A nanobody against a RelE/ParE family toxin

The surface this nanobody covers is mostly helical, with hydrophobic side chains lying among acidic and basic ones. It belongs to our target, a type II toxin-antitoxin system RelE/ParE family toxin from Actinomycetes.

The target sequence: MNLRLREHPRARDELRDAASWYEEEPRLGDEFLDAIDATLTHILEWPLSAPRIPGWDRSPLVRSMGVKLFPYRVMYFITDTEIVILAYSHQKRYPGYWQNRFGS

The starting nanobody: QVQLVESGGGLVQAGGSLRLSCAASGIDLILYKMAWYRQDPGKQRALVARIKPGGSTVYDDSVKGRFTISRDNAKNTVHLQMNSLKPEDTAVYYCNAILFKVTDGYWGQGTQVTVSS

Co-folded model of the target and the binder:
């Protein structure tokens, strides 16, 4: 099974906002993006290793993986052909705020 | 739609200078690593220089001290200042933008640099 990575447009917005935030002070934007890159690499290598979201029993199943050293998680689900990034979620966001992003 | 457009190539005498420019549209450079690659006939593209969104850089050993990569996020451009050019620097130079190593990158069409002895 060859899975491609696809990113929801609003997840891209979250990534941009977070990167901009970390670049201002101290200058941590590159470190943040490197940590995201490492997280996505792990997800692609081991897509089923991240825990499923507790209490979410709807289809599709959603998994999250923590971003090392930053208060973010990558939220994603898996189709037959893709790993879909739903959100780069700050830990303080309300659970499930991304639940309307399952469209293309 | 992402587009990278290189400019600034041409013919120059050895010892001279050129400044390559890459204008990006359809992406916000704040997220992207930007790079210049070169391609010699019959060879794979090889990294010349890369610059991260925050400004840190990596250079191929053959160009250290002679080439400088820079980015202007406000103008959505990347440049390669090429000084002390040698005939060995003759190649097609490509602008490249990559977000993450697991994602496909974007490429420009290339610009020819020719350094005469």
């Amino acid at each position: 099974m060859n899975l491609r990575l696809r990113e929801h447009p609003r997840a891209r917005d979250e990534l941009r906002d977070a990167a901009s935030w970390y670049e201002e002070e101290p200058r941590l934007g590159d470190e943040f993006l490197d940590a995201i890159d490492a997280t996505l690499t792990h997800i692609l290598e081991w897509p089923l290793s991240a825990p499923r979201i507790p209490g979410w029993d709807r289809s599709p199943l959603v998994r999250s993986m923590g971003v090392k050293l930053f208060p973010y998680r990558v939220m994603y689900f898996i189709t037959d052909t893709e790993i879909v990034i739903l959100a780069y979620s700050h830990q303080k966001r309300y659970p499930g705020y991304w639940q309307n992003r399952f469209g293309s | 739609q992402v587009q990278l457009v290189e400019s600034g190539g041409g013919l120059v005498q050895a010892g001279g200078s050129l400044r390559l420019s890459c204008a990006a549209s359809g992406i916000d450079l704040i997220l992207y690593k930007m790079a210049w690659y070169r391609q010699d006939p019959g060879k794979q593209r090889a990294l010349v220089a890369r610059i991260k969104p925050g400004g840190s850089t990596v250079y191929d050993d053959s160009v250290k001290g002679r080439f400088t990569i820079s980015r202007d996020n406000a103008k959505n451009t990347v440049h390669l200042q090429m000084n002390s050019l040698k005939p060995e620097d003759t190649a097609v130079y490509y602008c490249n933008a990559i977000l993450f190593k697991v994602t496909d990158g974007y490429w420009g069409q290339g610009t020819q640099v020719t350094v005469s002895s």

Numbering runs sequentially along each chain, with no antibody scheme. On the target, one helical stretch presents Arg12, Leu15 and Arg16, and another runs from Asp30 through Leu33, Asp34, Asp37 and Leu40 to Leu44. Every structure and outcome here is a computed estimate, and nothing has been measured. Each variant changes the binder and is compared with the baseline, the best design so far.

We begin with F100H. The binder's Phe100, in CDR3, rests against the target's Leu15, Ile36, Asp37 and Leu40. This substitution is predicted to weaken binding greatly, and the variant has no reliable pose. Histidine is smaller and more polar than phenylalanine, so it probably makes a poor partner for this largely hydrophobic patch.

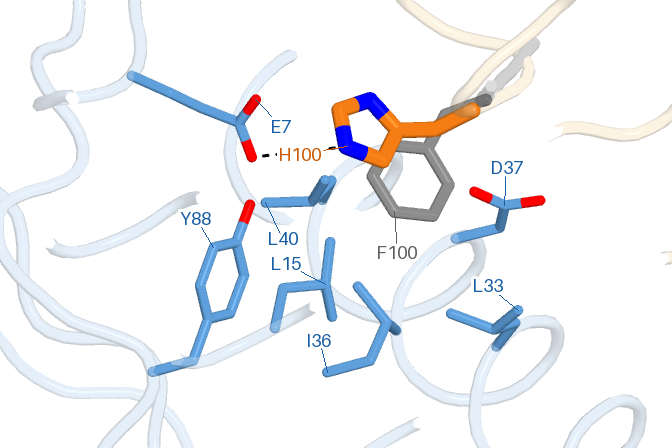
F100H near the target's Leu15, Ile36, Asp37 and Leu40, with the old side chain gray, the new one orange and target residues blue. These views use one predicted model apiece and draw its polar contacts as dashes; only those that persist from model to model count as bonds in the text.

Next is S56A, in CDR2, where the serine only grazes the target's Asp30. It leaves the binder's predicted hold about as it was. Alanine grazes the same residue, suggesting that the serine hydroxyl contributes little. We keep the serine.

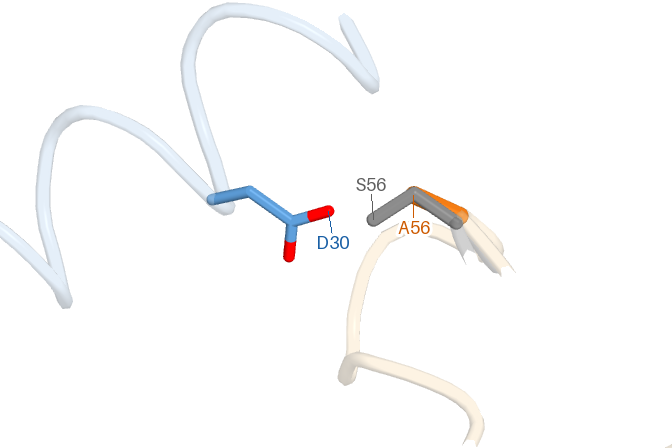
S56A beside the target's Asp30.

Now take K52Y/G54N/K101N. The binder's Lys52 lies against the target's Asp30 and forms a salt bridge with Asp34. Gly54 hydrogen-bonds through the backbone to Asp30, and Lys101 does so to Asp37 while also touching Thr41. The predicted effect is strongly unfavorable, with no dependable pose. Removing two positive charges opposite an acidic helix is a plausible cause, though we cannot separate the three substitutions.

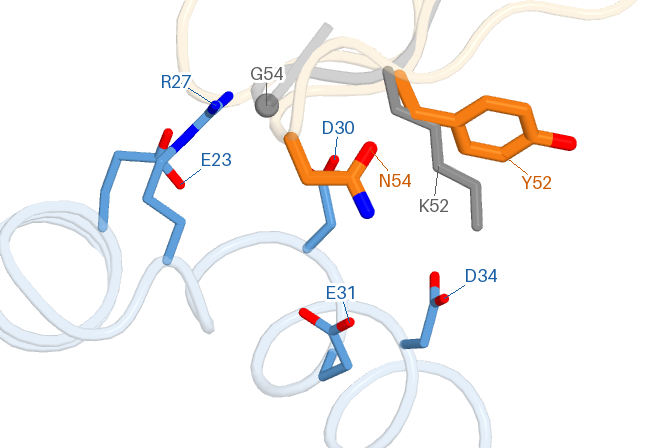
G54N and K52Y, laid onto the baseline pose, near the target's Glu23, Asp30 and Asp34.

I30V/K52V/P53A/S56T changes that same Lys52 and Ser56, along with Ile30, which touches the target's Ser20, and Pro53, which sits on its Leu33. Here is the call: predicted binding is down. Again the placement is uncertain. Valine cannot form the lysine's salt bridge and alanine lacks proline's rigidity, but either explanation is a guess.

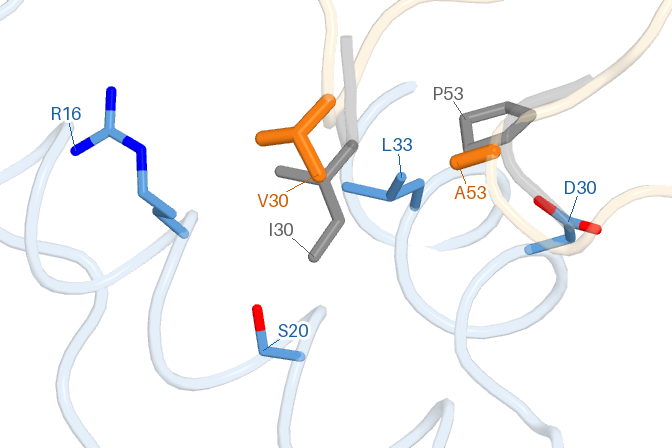
I30V and P53A near the target's Arg16, Ser20, Asp30 and Leu33.

In Y32F/V58E/D104P, only Tyr32 starts with a steady contact, a hydrogen bond to the target's Arg12. The combination is predicted to strengthen binding and becomes the baseline. That hydrogen bond goes with the hydroxyl, and none of the new residues holds a steady contact. Proline might stiffen CDR3, but the contacts do not explain the gain.

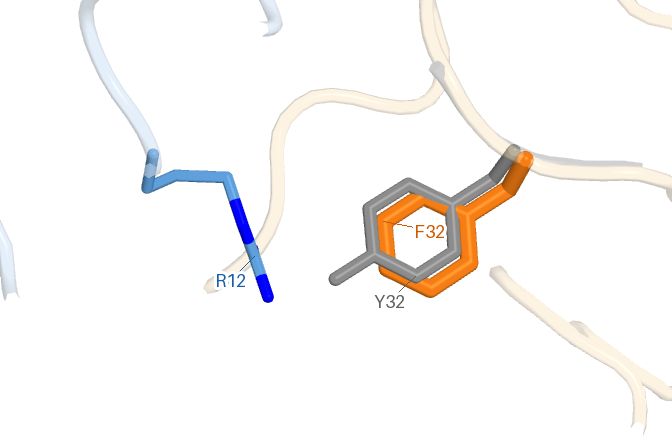
Y32F beside the target's Arg12.

Then comes G54A/G55F/S56T/G105E. Gly54 has its backbone bond to the target's Asp30, Gly55 and Ser56 just brush that aspartate, and Gly105 has no lasting contact. The predicted hold is tighter, so all four carry forward. Ala54 keeps the backbone bond and adds packing against the target's Glu23 and Asp30, while Thr56 hydrogen-bonds to Asp30 through both backbone and side chain. Phe55 remains marginal and Glu105 unengaged. A closer fit around Asp30 is the likely benefit, although no substitution is tested alone.

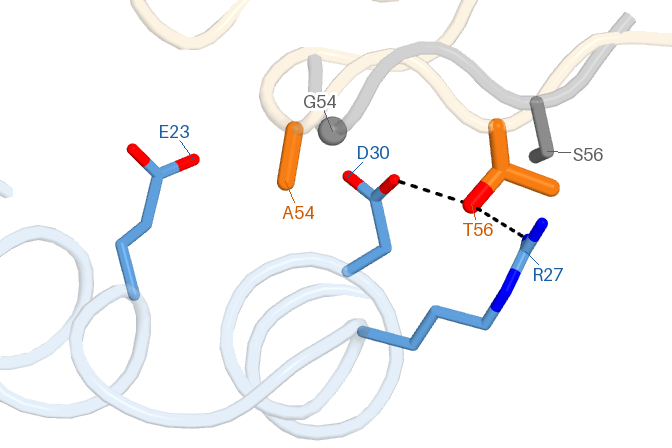
G54A and S56T near the target's Glu23, Arg27 and Asp30.

Consider L31M/F55Y/F100Y/T103F. Leu31 nestles against the target's Leu15, Arg16 and Leu33, and Phe100 now reaches Leu33 as well as its earlier partners. Phe55 and Thr103 skim the target's Asp30 and Leu5, respectively. The computed effect on binding is unfavorable. Met31 and Tyr55 keep the old contacts, and Phe103 settles on Leu5. Tyr100 hydrogen-bonds to the target's Glu7 and Tyr88 but gives up Leu33, Ile36 and Asp37. Its hydroxyl may draw the ring out of position, trading good packing for polar contacts.

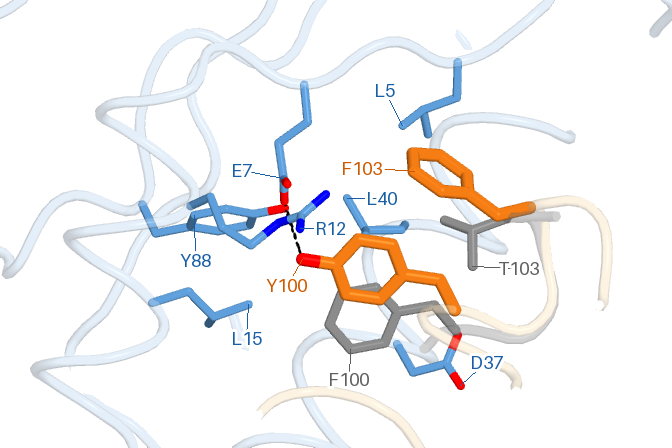
F100Y and T103F near the target's Leu5, Glu7, Leu15, Leu40 and Tyr88.

K52F/F100L replaces both the lysine that pairs with the target's Asp34 and the ring on its hydrophobic patch. Predicted binding is sharply down, and no trustworthy pose emerges. Phenylalanine cannot pair with a carboxylate, and leucine, though hydrophobic, lacks a broad, flat face. Either loss could be responsible.

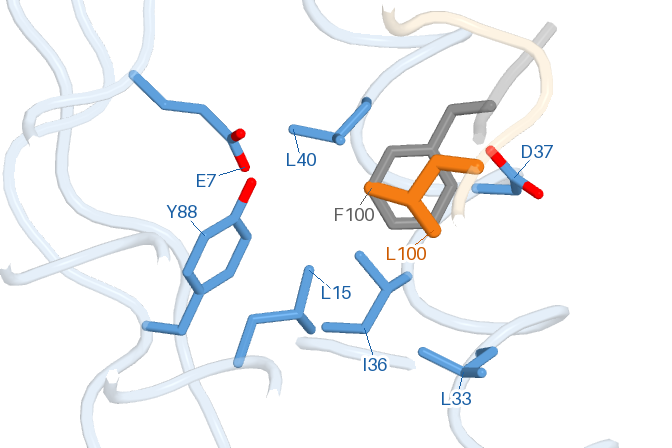
F100L near the target's Leu15, Leu33, Ile36 and Leu40.

K33M alters just the binder's Lys33, which forms a salt bridge with the target's Asp37. It is predicted to weaken binding. Methionine finds no steady partner. Because it has a similar shape to lysine but no charge, this is good evidence that the charge pair matters.

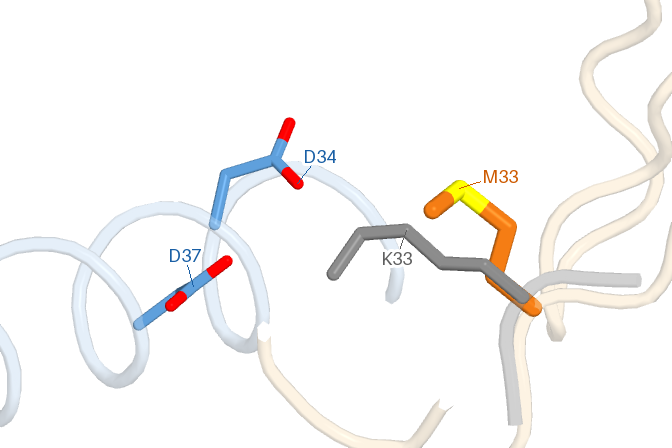
K33M near the target's Asp34 and Asp37.

With P53A/T103P, we change the proline lying on the target's Leu33 and the threonine at the edge of its Leu5. The modelled hold is looser. Ala53 gains a backbone bond to the target's Asp30 but leaves Leu33, and Pro103 has no steady contact. Next door, the binder's Val102 loses the target's Leu40 and Thr41. Moving a proline out of one loop and putting one into another may disturb packing in both.

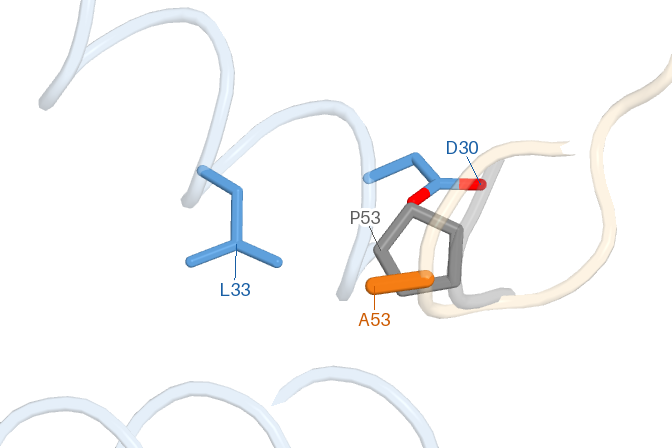
P53A near the target's Asp30 and Leu33.

D28R/A54Y/L99Q/F100R touches all three loops. Asp28, initially paired with the target's Arg16, has no steady contact in this baseline. Ala54 fits against the target's Glu23 and Asp30, Leu99 brushes Arg12, and Phe100 covers the hydrophobic patch. The predicted effect is strongly unfavorable, and the pose is unresolved. A charged arginine among the target's leucines is an obvious suspect, but tyrosine could also crowd the space around position 54.

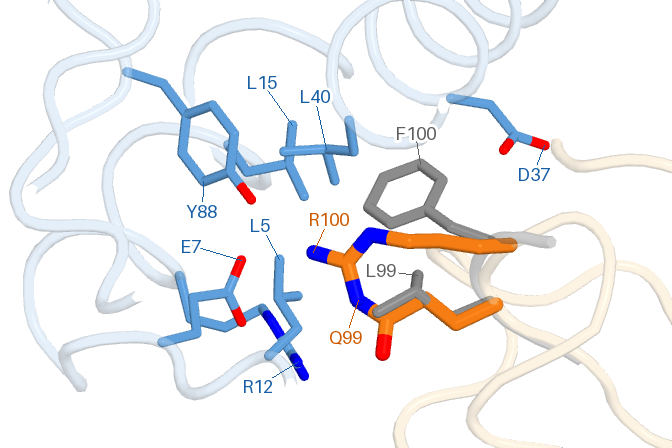
F100R and L99Q, laid onto the baseline pose, near the target's Arg12, Leu15, Asp37 and Leu40.

In I30V/L31V/A54Q/T56I, the binder's Ile30 starts in light contact with the target's Arg16, and Leu31 spans Leu15, Arg16 and Leu33. Ala54 and Thr56 both bond to the target's Asp30. The call is that predicted binding is far down. Both valines touch Arg16, but Val31 no longer reaches either leucine. Gln54 keeps its backbone bond and adds the target's Gly29, Ile56 loses the hydrogen bonds, and the binder's Lys52 parts from Asp34. These losses probably add up.

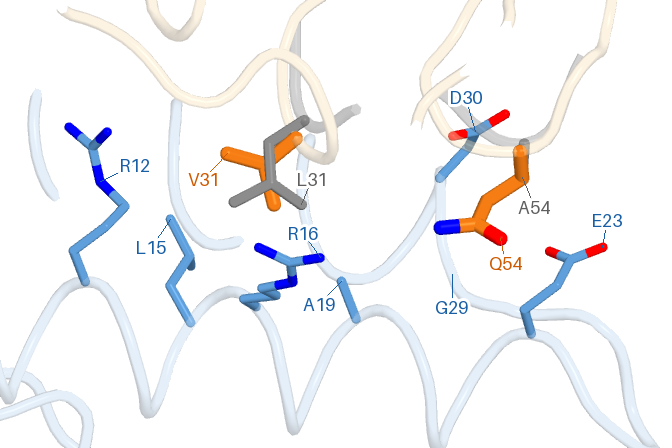
A54Q and L31V near the target's Leu15, Arg16, Glu23 and Asp30.

I30T/T56I revisits two of those positions, the isoleucine grazing the target's Arg16 and the threonine bonded to its Asp30. The pair is predicted to weaken binding. Thr30 makes no steady contact, and Ile56 merely leans on the aspartate. Isoleucine has no hydroxyl to offer a carboxylate, which may explain the decline, though position 30 changes too.

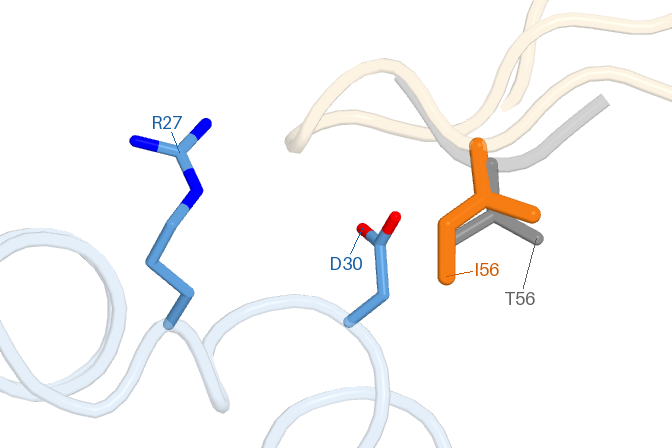
T56I near the target's Arg27 and Asp30.

For P53V/V102L, recall that Pro53 sits on the target's Leu33, while Val102 lies against its Leu40, Thr41 and Leu44. The predicted hold comes out looser. Val53 keeps Leu33 and adds the target's Gly29 and a backbone bond to Asp30, but Leu102 loses Leu40. The salt bridges from the binder's Lys33 and Lys52 both disappear. The new shapes may shift the whole binder, costing more than the local additions return.

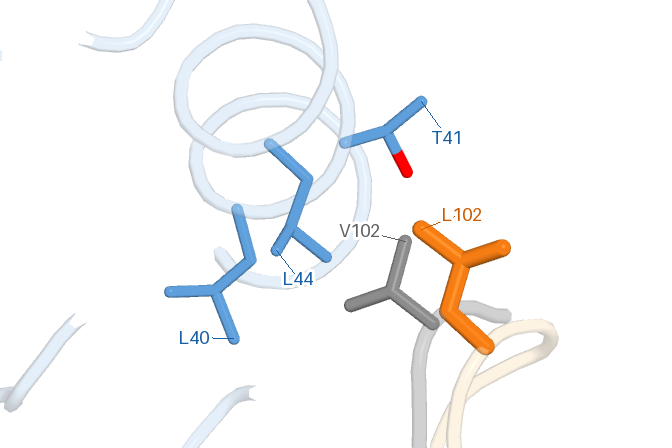
V102L near the target's Leu40, Thr41 and Leu44.

L29F changes a CDR1 leucine that has no steady contact with the target. The predicted effect is favorable for binding, and this becomes the baseline. Phe29 makes no steady contact either, but the neighboring Asp28 gains a salt bridge to the target's Arg12, while Ala54 loses touch with Glu23. The benefit is presumably indirect, perhaps through the way the larger side chain sets the loop.

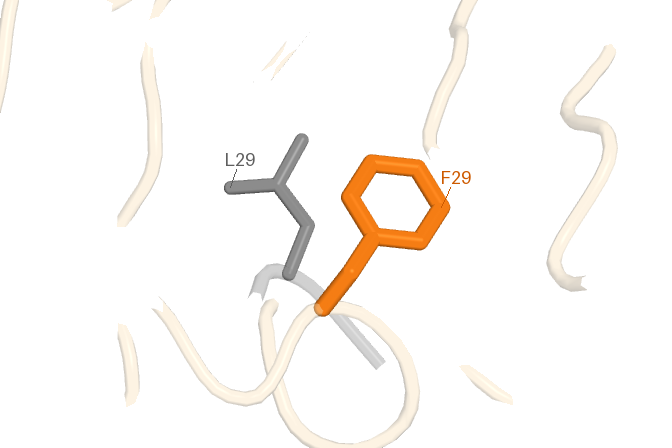
L29F, with no target residue close enough to be drawn.

Now consider K52Y/F100L/K101H. Lys52 pairs with the target's Asp34, Phe100 covers the hydrophobic patch, and Lys101 makes a backbone bond to Asp37. Predicted binding is steeply down. Tyr52 stays on Asp30 without the salt bridge, and Leu100 retains only Asp37 and Leu40. His101 adds hydrogen bonds to the target's Asp37 and Thr41, and the binder's Lys33 picks up Asp34. Those polar gains apparently cannot make up for the lost packing and the missing lysine charges.

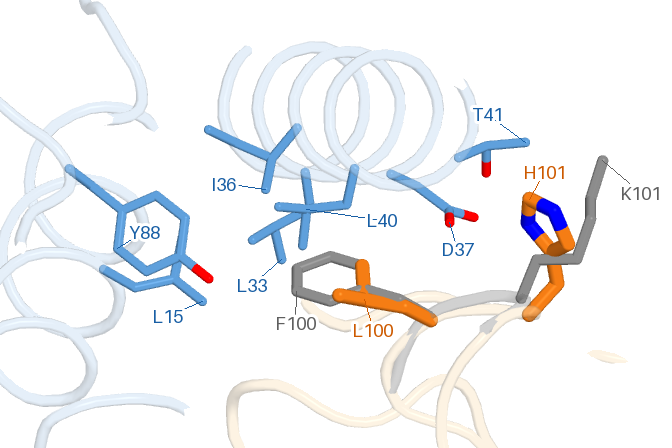
F100L and K101H near the target's Leu15, Asp37, Leu40 and Thr41.

In I30G/I98L, Ile30 rests on the target's Arg16 in the current baseline, and Ile98 has no steady contact. The pair is predicted to strengthen binding, and we keep both. Neither new residue engages the target steadily, so the contacts offer no explanation. Glycine may allow CDR1 a backbone shape that isoleucine, valine and threonine resist, but the gain could equally come from Leu98.

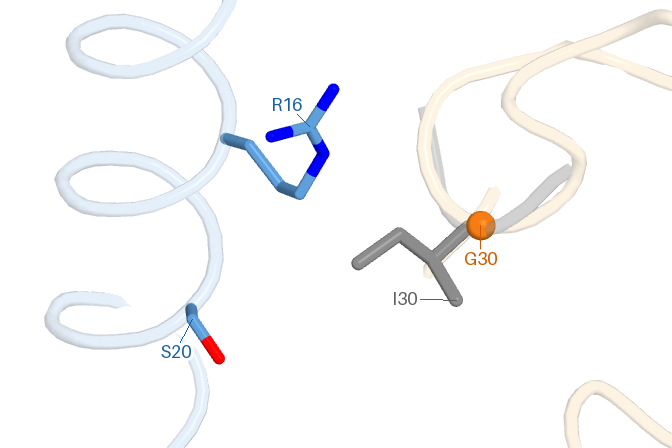
I30G near the target's Arg16 and Ser20.

That variant is the best overall. It carries L29F/I30G/Y32F/G54A/G55F/S56T/V58E/I98L/D104P/G105E, has a confidently modelled interface, and is predicted to bind far better than the starting nanobody.

Its sequence: QVQLVESGGGLVQAGGSLRLSCAASGIDFGLFKMAWYRQDPGKQRALVARIKPAFTTEYDDSVKGRFTISRDNAKNTVHLQMNSLKPEDTAVYYCNALLFKVTPEYWGQGTQVTVSS

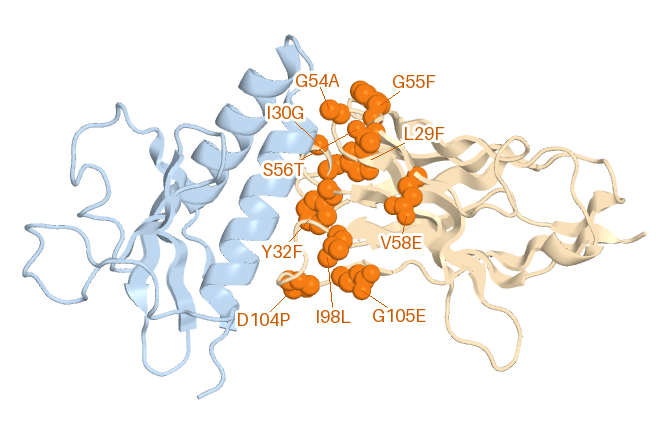
The whole final complex, with the target pale blue, the binder pale orange and side chains that differ from the start as orange spheres.

So what does this target want? The predictions favor a hydrophobic center, with the binder's Phe100 against the target's Leu15, Leu33, Ile36 and Leu40. Around it, they favor Leu31 reaching both Leu15 and Leu33, Pro53 on Leu33, and a compact Val102 against Leu40, Thr41 and Leu44.

Along the acidic helix, they favor positive charge, with the binder's Lys33 paired to Asp37 and Lys52 to Asp34, while Lys101 bonds to Asp37 through the backbone. The target's Asp30 suits a small alanine at binder position 54 and a hydrogen-bonding threonine at 56. In the final model, the binder's Asp28 also pairs with the target's Arg16.

The predictions argue against polar or smaller replacements for Phe100, neutralizing Lys33 or Lys52, shortening Leu31, and replacing Pro53 or Thr56, though only the Phe100 and Lys33 warnings rest on single substitutions. They favor keeping those anchors and exploring nearby loop positions, where even a residue with no steady contact can improve computed binding.